Side-chain swaps in a nanobody against a Trichoderma DUF1330 protein

The target is a DUF1330 domain-containing protein from Trichoderma: MSAMSPFSELGVAEKAIRAILKTAAKDKPVYMLNLVRYREQAEYRLDDLPEIQALPPCSGWQAFHERYAPAFLKASEGTENEVLFYGKHMGILIGEAEDEWDDMILVKYRSADDFYEFITSEKYSLHAMPHRLAALQDKKWIVYEQNDV

The starting binder is a nanobody (VHH): EVQLVESGGGVVQPGGSLRLSCAASGFSVDDSINYWYRQAAGIERELIASIDGNGRTDYVDSVKGRFTISRDNSENTMYLQMNSLRAEDTGLYYCAAYISPFVLRRRQEQNYYWGQGTLVTVSS

Predicted structure:
Amino acid sequence: MSAMSPFSELGVAEKAIRAILKTAAKDKPVYMLNLVRYREQAEYRLDDLPEIQALPPCSGWQAFHERYAPAFLKASEGTENEVLFYGKHMGILIGEAEDEWDDMILVKYRSADDFYEFITSEKYSLHAMPHRLAALQDKKWIVYEQNDV
Amino acid sequence: EVQLVESGGGVVQPGGSLRLSCAASGFSVDDSINYWYRQAAGIERELIASIDGNGRTDYVDSVKGRFTISRDNSENTMYLQMNSLRAEDTGLYYCAAYISPFVLRRRQEQNYYWGQGTLVTVSS
Repeated sequence: MSAMSPFSELGVAEKAIRAILKTAAKDKPVYMLNLVRYREQAEYRLDDLPEIQALPPCSGWQAFHERYAPAFLKASEGTENEVLFYGKHMGILIGEAEDEWDDMILVKYRSADDFYEFITSEKYSLHAMPHRLAALQDKKWIVYEQNDV
Repeated sequence: EVQLVESGGGVVQPGGSLRLSCAASGFSVDDSINYWYRQAAGIERELIASIDGNGRTDYVDSVKGRFTISRDNSENTMYLQMNSLRAEDTGLYYCAAYISPFVLRRRQEQNYYWGQGTLVTVSS
């Protein structure tokens, strides 16, 4: 199999990201809503870096918060990436059972192009992304831009 | 700012029980992974129990079935219930917490916080 792009590895269709890049305002921030459901136990791939493969077993929550989060923030140094909100699930007032998620994280990026560049960078895709993939049983990744007032 | 304070250590006979407490300030215990470590003389500090942000617990084999980690969100306090204590459980017990960088929303080099330790002595 040929090498996959970071978006493909994350489960993002190429058409979806290209459509966002095409329609997003060039200088307008984008807001990434992350809904996550953790694996009971983190599951790493055989082709992850050797130092990542050598890490001790851990829960999905640990992989996400003890490994992914620090790597994400390290990769974000020198960028305008900003974690705006982290929220723990309390319950569903209106919705279906499948709308239940463990945590919600909202991340602001300076632009859709900056988001694309960040996700495809080596500092993210080699050093952070493996931990996210290992941690999550399921996820939603939804893009918003702020309405002008 | 972030502070962890252990209490509840003491002298107990083999087969006895103790409950250790770890009062947290500067963060919520349910927004972190919480740990108990112990250190016996001449041995490196050993992780013995953990409880993560989703409430999943894990234990080292030597304490499994005897020790229970828990937390009380209303008191912002973590606990270690120790039953069926043995002489080899003697040592200095530390609570620790890892606060997710996403909770703090900041880049920083320290996310692990430690208490001062509380001494448990199991002797006849």

Numbering runs sequentially along each chain, not by an antibody scheme. The site combines a helical stretch of the target, from Trp61 to Leu73, with loop residue Ser59 and strand residues including Tyr38, Val83, Tyr86, Lys88 and Asp102. The binder's CDR1 and CDR2 gather around Trp61 and Lys88, while CDR3 lies along the helical stretch and reaches Tyr86. All structures and outcomes here are computed rather than measured, and real binding may differ.

The first variant has leucine in place of Asp52, a CDR2 residue that hydrogen-bonds to target Ser59 and rests against Trp61. Taken on its own, the swap is predicted to disfavor binding, and it is dropped. Leucine keeps the Trp61 contact but loses the hydrogen bond, and its neighbors lose theirs to target Lys88 and Asp102, so the aspartate probably positions the loop.

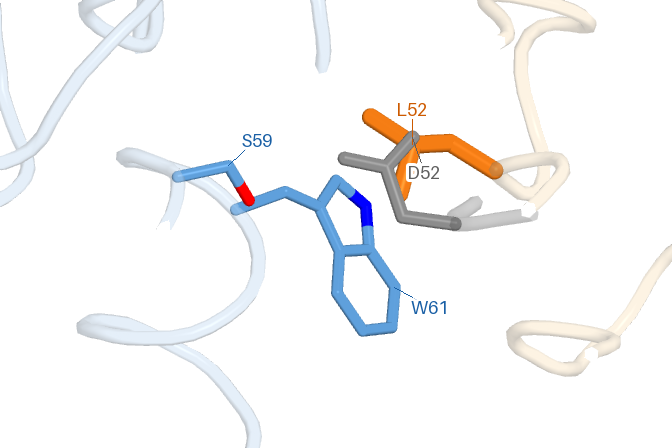
Leucine in place of Asp52 near Ser59 and Trp61, with the old side chain gray, the new one orange and target residues blue. Each close-up shows one of several predicted models, with close polar atoms joined by dashes; a bond that most other predictions lack is treated as absent in the text.

Next comes leucine in place of Gly53, whose backbone hydrogen-bonds to target Lys88. The modelled interaction suffers badly, and glycine stays. No reliable pose emerges; the turn may lack room for a large side chain.

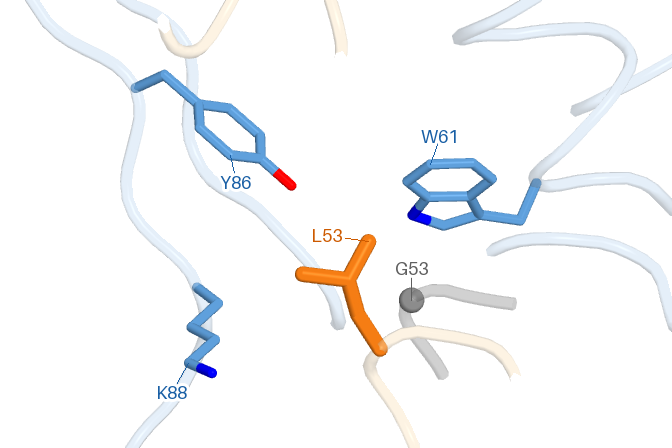
Leucine in place of Gly53, with target Trp61, Tyr86 and Lys88.

Consider histidine in place of Arg56, aspartate in place of Ser100, tyrosine in place of Phe102 and histidine in place of Tyr112. Arg56 forms a salt bridge with target Glu40, while Ser100 and Tyr112 hydrogen-bond to target His65 and Glu66 respectively. Phe102 sits in a pocket of target Phe64, Tyr68, Ala69, Phe72, Val83 and Tyr86. Relative to the running best, predicted affinity is sharply lowered, and the set is discarded. The binder cannot be placed with confidence, nor can any one swap be blamed.

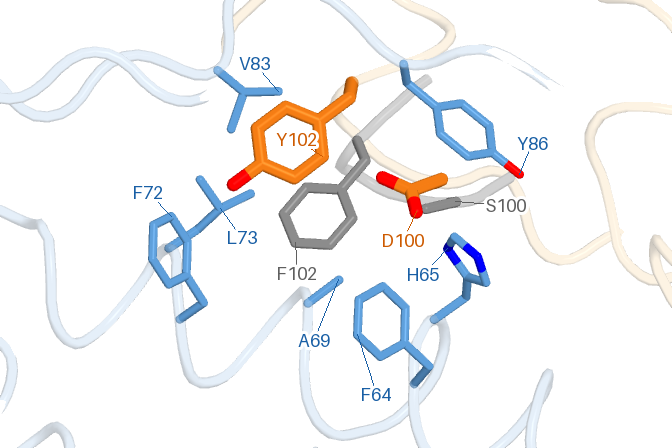
Tyrosine in place of Phe102 and aspartate in place of Ser100, overlaid on the earlier pose near target Phe64, His65 and Tyr86.

Binder Leu104, in CDR3, makes no lasting contact with the target. Here's what arginine in its place does: it raises predicted affinity, and this variant becomes the running best. Arginine finds no stable partner either, and binder Phe102 loses touch with target Phe72, so the contacts do not explain the gain.

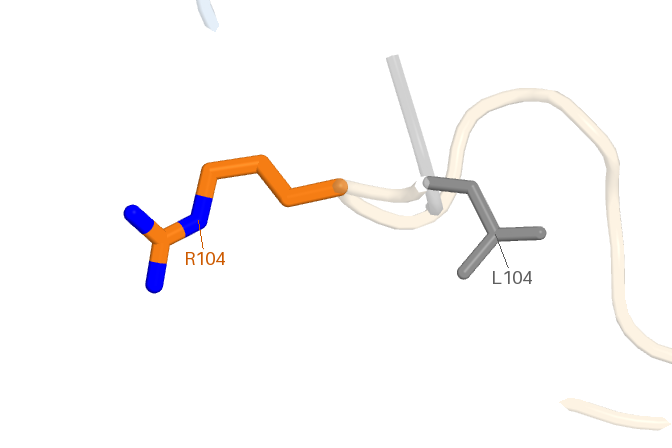
Arginine in place of Leu104, with no target residue near enough to draw.

Back in CDR2, leucine goes in place of Asn54, which lies against target Tyr38, Trp61 and Asp102 and hydrogen-bonds to that aspartate. By itself, the swap appears binding-neutral in the model, and the running best stands. Leucine touches the same residues without the hydrogen bond, and target Lys88 trades its bond to binder Gly53 for a salt bridge with binder Asp31. The gains and losses may cancel.

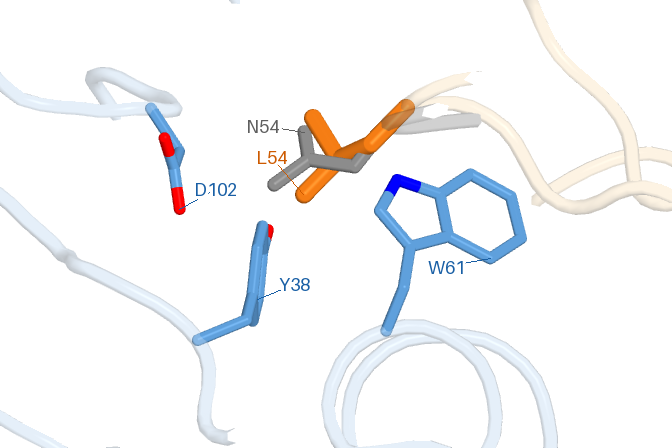
Leucine in place of Asn54, with target Tyr38, Trp61 and Asp102.

Valine in place of Phe102 shortens the side chain in the target's hydrophobic pocket. The computed interaction suffers greatly, so phenylalanine stays. There is no dependable pose to inspect, but valine is probably too small to span the pocket as a ring does.

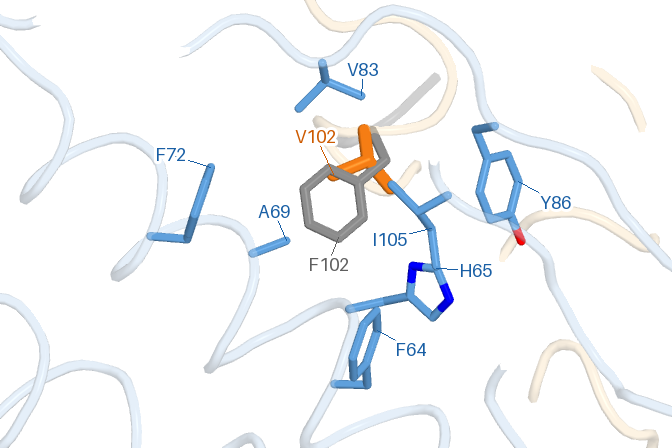
Valine in place of Phe102, with target Phe64, Ala69, Val83 and Tyr86.

Now consider alanine in place of Ser32, asparagine in place of Arg56, phenylalanine in place of Tyr98 and proline in place of Arg106. Ser32 grazes target Trp61, Arg56 leans on target Glu40, and Arg106 has no regular partner. Tyr98 lies against target His65 and Glu66, hydrogen-bonding to the His65 backbone. Expected affinity is raised, and all four swaps join the running best. Phe98 retains only the Glu66 contact, Ala32 and Asn56 merely brush the target, and Pro106 stays free. Proline might stiffen CDR3, but the contacts offer no explanation and no swap can be credited alone.

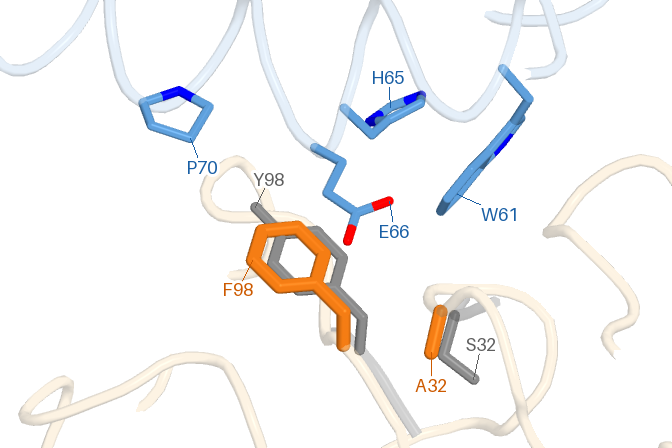
Phenylalanine in place of Tyr98 and alanine in place of Ser32, with target Trp61, His65, Glu66 and Pro70.

Binder Phe102 still occupies the pocket between target Phe64 and Tyr86. Here's what aspartate in its place does: it lowers predicted affinity steeply, and is rejected. The model settles on no convincing pose, plausibly because burying a short, charged side chain among nonpolar ones is costly.

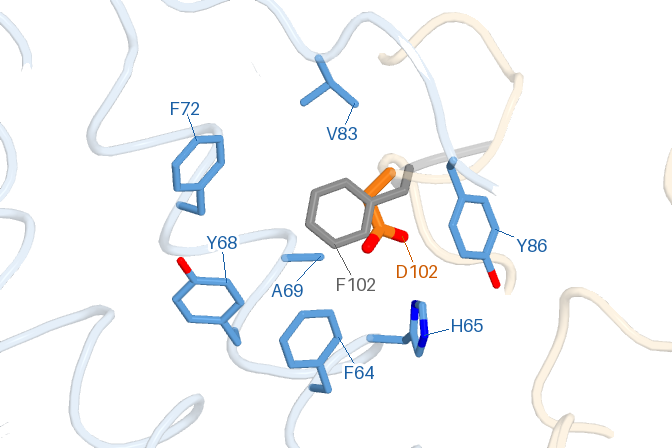
Aspartate in place of Phe102, overlaid on the earlier pose near target Phe64, Tyr68 and Tyr86.

Alanine in place of Tyr112 removes a CDR3 hydroxyl that hydrogen-bonds to target Glu66. Taken alone, it is predicted to be roughly binding-neutral, and is not kept. Alanine makes no lasting contact, which suggests that the bond is dispensable.

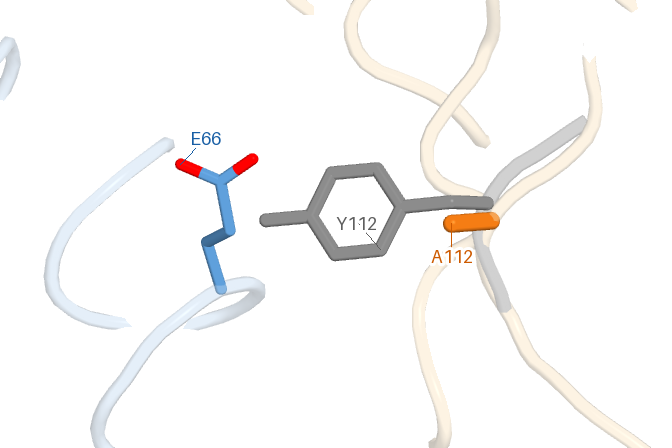
Alanine in place of Tyr112, with target Glu66.

Tryptophan in place of Gly53 revisits the turn whose backbone bonds to target Lys88. The modelled interaction suffers severely, and glycine remains. Tryptophan does reach target Tyr38, Trp61 and Asp102, but binder Asp52 lets go of Ser59 and Trp61, and binder Asn54 leaves Tyr38. Binder Phe98 picks up target Trp61 and His65, apparently too little to offset the crowding in CDR2.

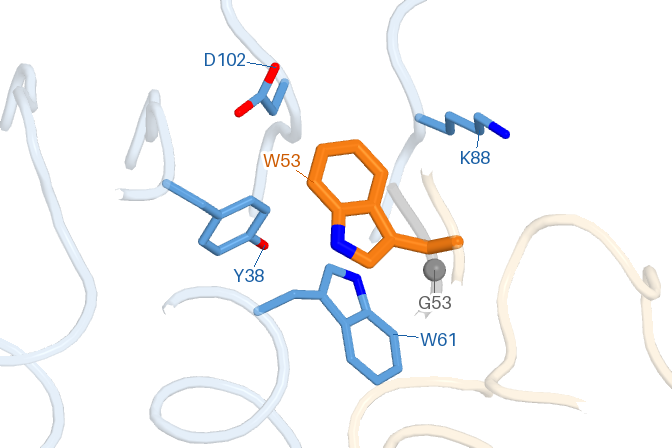
Tryptophan in place of Gly53, with target Tyr38, Trp61, Lys88 and Asp102.

Consider arginine in place of Tyr112, the hydrogen-bond partner of target Glu66. Predicted affinity is neither clearly raised nor lowered, so tyrosine stays. Arginine forms a salt bridge with Glu66, and binder Tyr35 gains a hydrogen bond to target Gln62. However, binder Asp30 loses its backbone bond to target Lys88, and Asn54 its contact with target Tyr38. Position 112 seems to matter little.

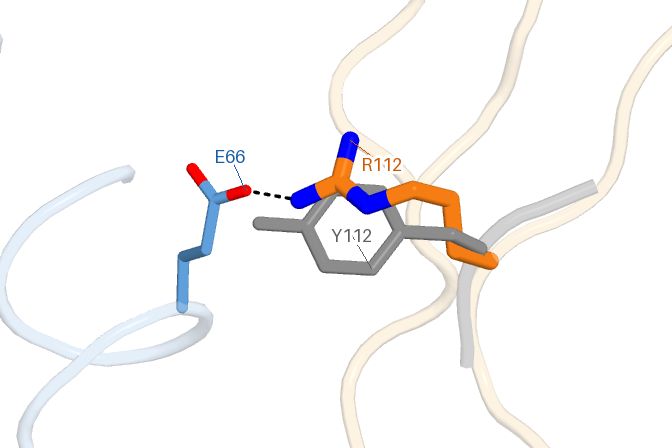
Arginine in place of Tyr112, with target Glu66.

Leucine in place of Asn54 returns on the current running best, where asparagine touches target Tyr38 and Trp61 and hydrogen-bonds to Asp102. Here it raises predicted affinity and is carried forward. Leucine nestles against all three residues. Target Lys88 gives up its backbone bonds to binder Asp30 and Gly53 and forms salt bridges with Asp30 and Asp31. The Asp30 bridge did not appear with this swap earlier, which may explain the different outcome.

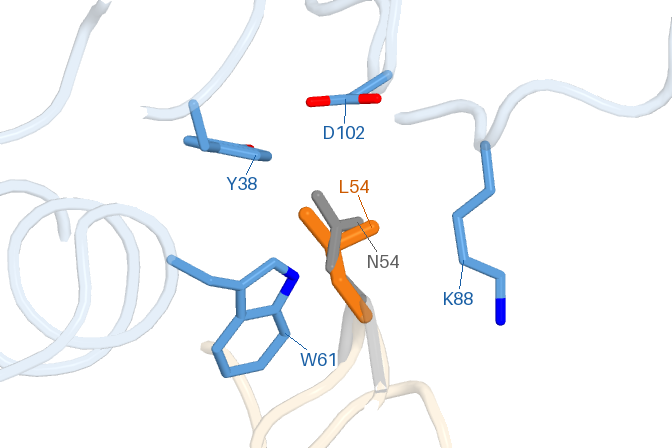
Leucine in place of Asn54, with target Tyr38, Trp61, Lys88 and Asp102.

Another variant has tryptophan in place of Tyr35, threonine in place of Ser100, valine in place of Phe102 and threonine in place of Arg107. Tyr35 and Ser100 hydrogen-bond to target Glu66 and His65 respectively, Phe102 fills the pocket, and Arg107 now has no consistent contact. Taken together, the swaps are predicted to disfavor binding strongly, and are dropped. No trustworthy pose results. Valine at 102 was very damaging alone and could suffice, so the others cannot be judged.

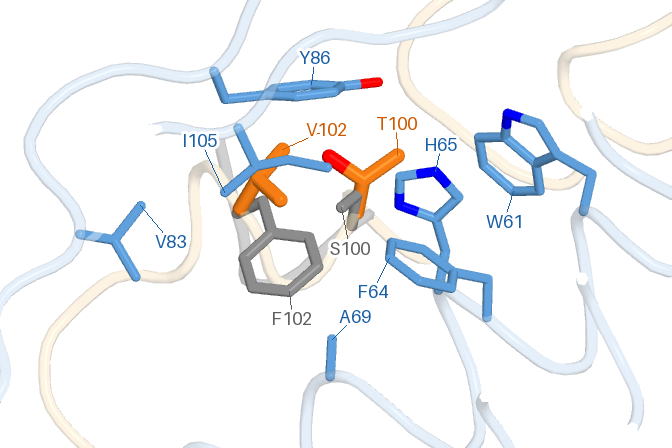
Valine in place of Phe102 and threonine in place of Ser100, overlaid on the earlier pose near target Phe64, His65 and Tyr86.

Next are valine in place of Asp30, arginine in place of Asp52, serine in place of Phe98 and leucine in place of Pro101. On the target, Asp30 pairs with Lys88, Asp52 meets Ser59 and Trp61, Phe98 touches Glu66, and Pro101 rests on Ala69 and Pro70. The computed interaction suffers heavily, and none is kept. The pose is too uncertain to read; lost polar contacts or a reshaped CDR3 could each contribute.

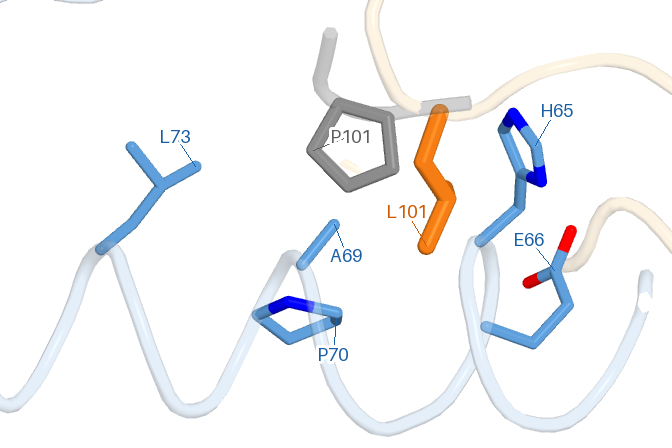
Leucine in place of Pro101, with target His65, Glu66, Ala69, Pro70 and Leu73.

Consider tryptophan in place of Phe102, which contacts target Phe64, Tyr68, Ala69, Val83 and Tyr86. Expected affinity is about level with the running best, and phenylalanine is retained. Tryptophan keeps those contacts and adds target His65, Phe72 and Ile105. The pocket seems to accept a larger ring without rewarding it.

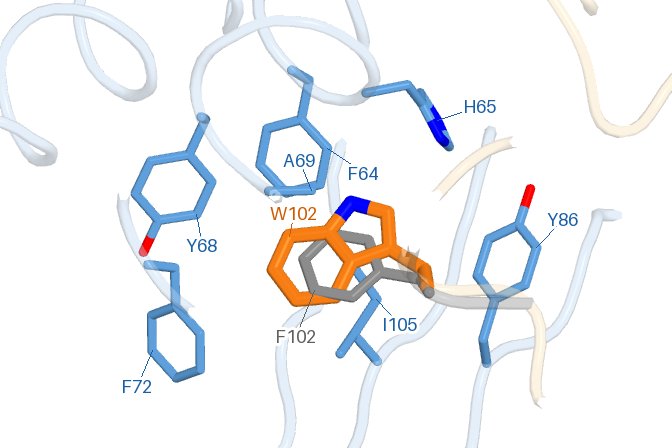
Tryptophan in place of Phe102, with target Phe64, His65, Phe72, Tyr86 and Ile105.

Binder Ser28, in CDR1, has no persistent target contact. Here's what arginine in its place does: it leaves predicted affinity essentially unchanged, and is not adopted. Arginine finds no partner either, probably because the position lies outside the interface.

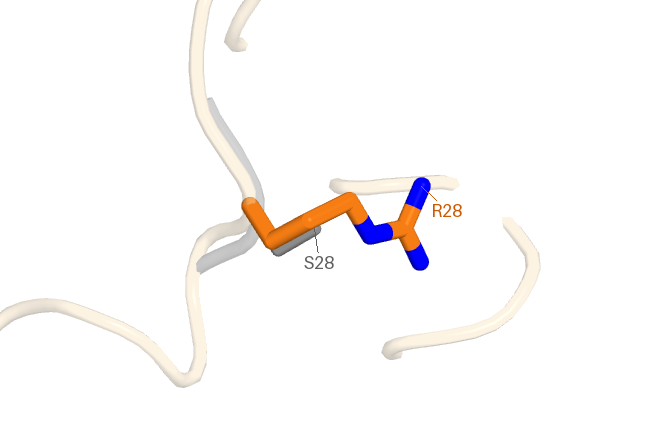
Arginine in place of Ser28, with no target residue near enough to draw.

The best design overall carries Ala32, Leu54, Asn56, Phe98, Arg104 and Pro106. Its interface is modelled with confidence, and it is predicted to bind far better than the start.

Its sequence is: EVQLVESGGGVVQPGGSLRLSCAASGFSVDDAINYWYRQAAGIERELIASIDGLGNTDYVDSVKGRFTISRDNSENTMYLQMNSLRAEDTGLYYCAAFISPFVRRPRQEQNYYWGQGTLVTVSS

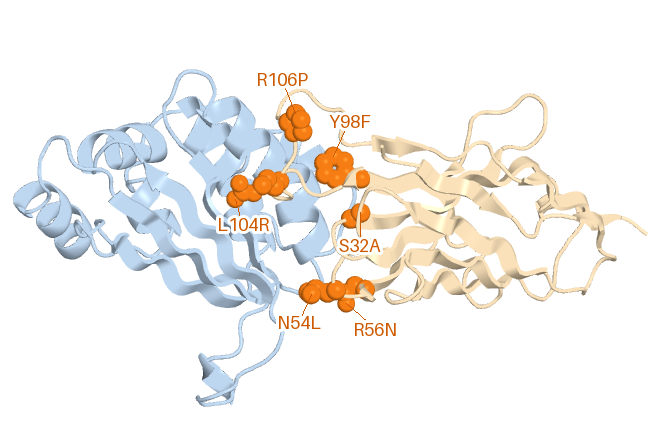
The whole final complex, with the target pale blue, the binder pale orange and side chains that differ from the start as orange spheres.

The predictions favor a large aromatic ring, phenylalanine or tryptophan, at binder position 102, in the pocket formed by target Phe64, Tyr68, Ala69, Val83 and Tyr86. In CDR2 they favor Asp52 bonded to target Ser59, and glycine at 53. Leucine at 54 suits target Tyr38 and Trp61, though it helps only in the background where binder Asp30 and Asp31 both pair with target Lys88. Binder Ile33, Phe98, Pro101 and Val103 add nonpolar contact, and Tyr35 and Ser100 add hydrogen bonds, but none is tested alone.

Binder positions 28 and 112 tolerate the swaps tried, and arginine is preferred to leucine at 104 despite making no lasting contact. The predictions argue against a small or charged residue at 102, bulk at 53, and trading the aspartate at 52 for a nonpolar side chain.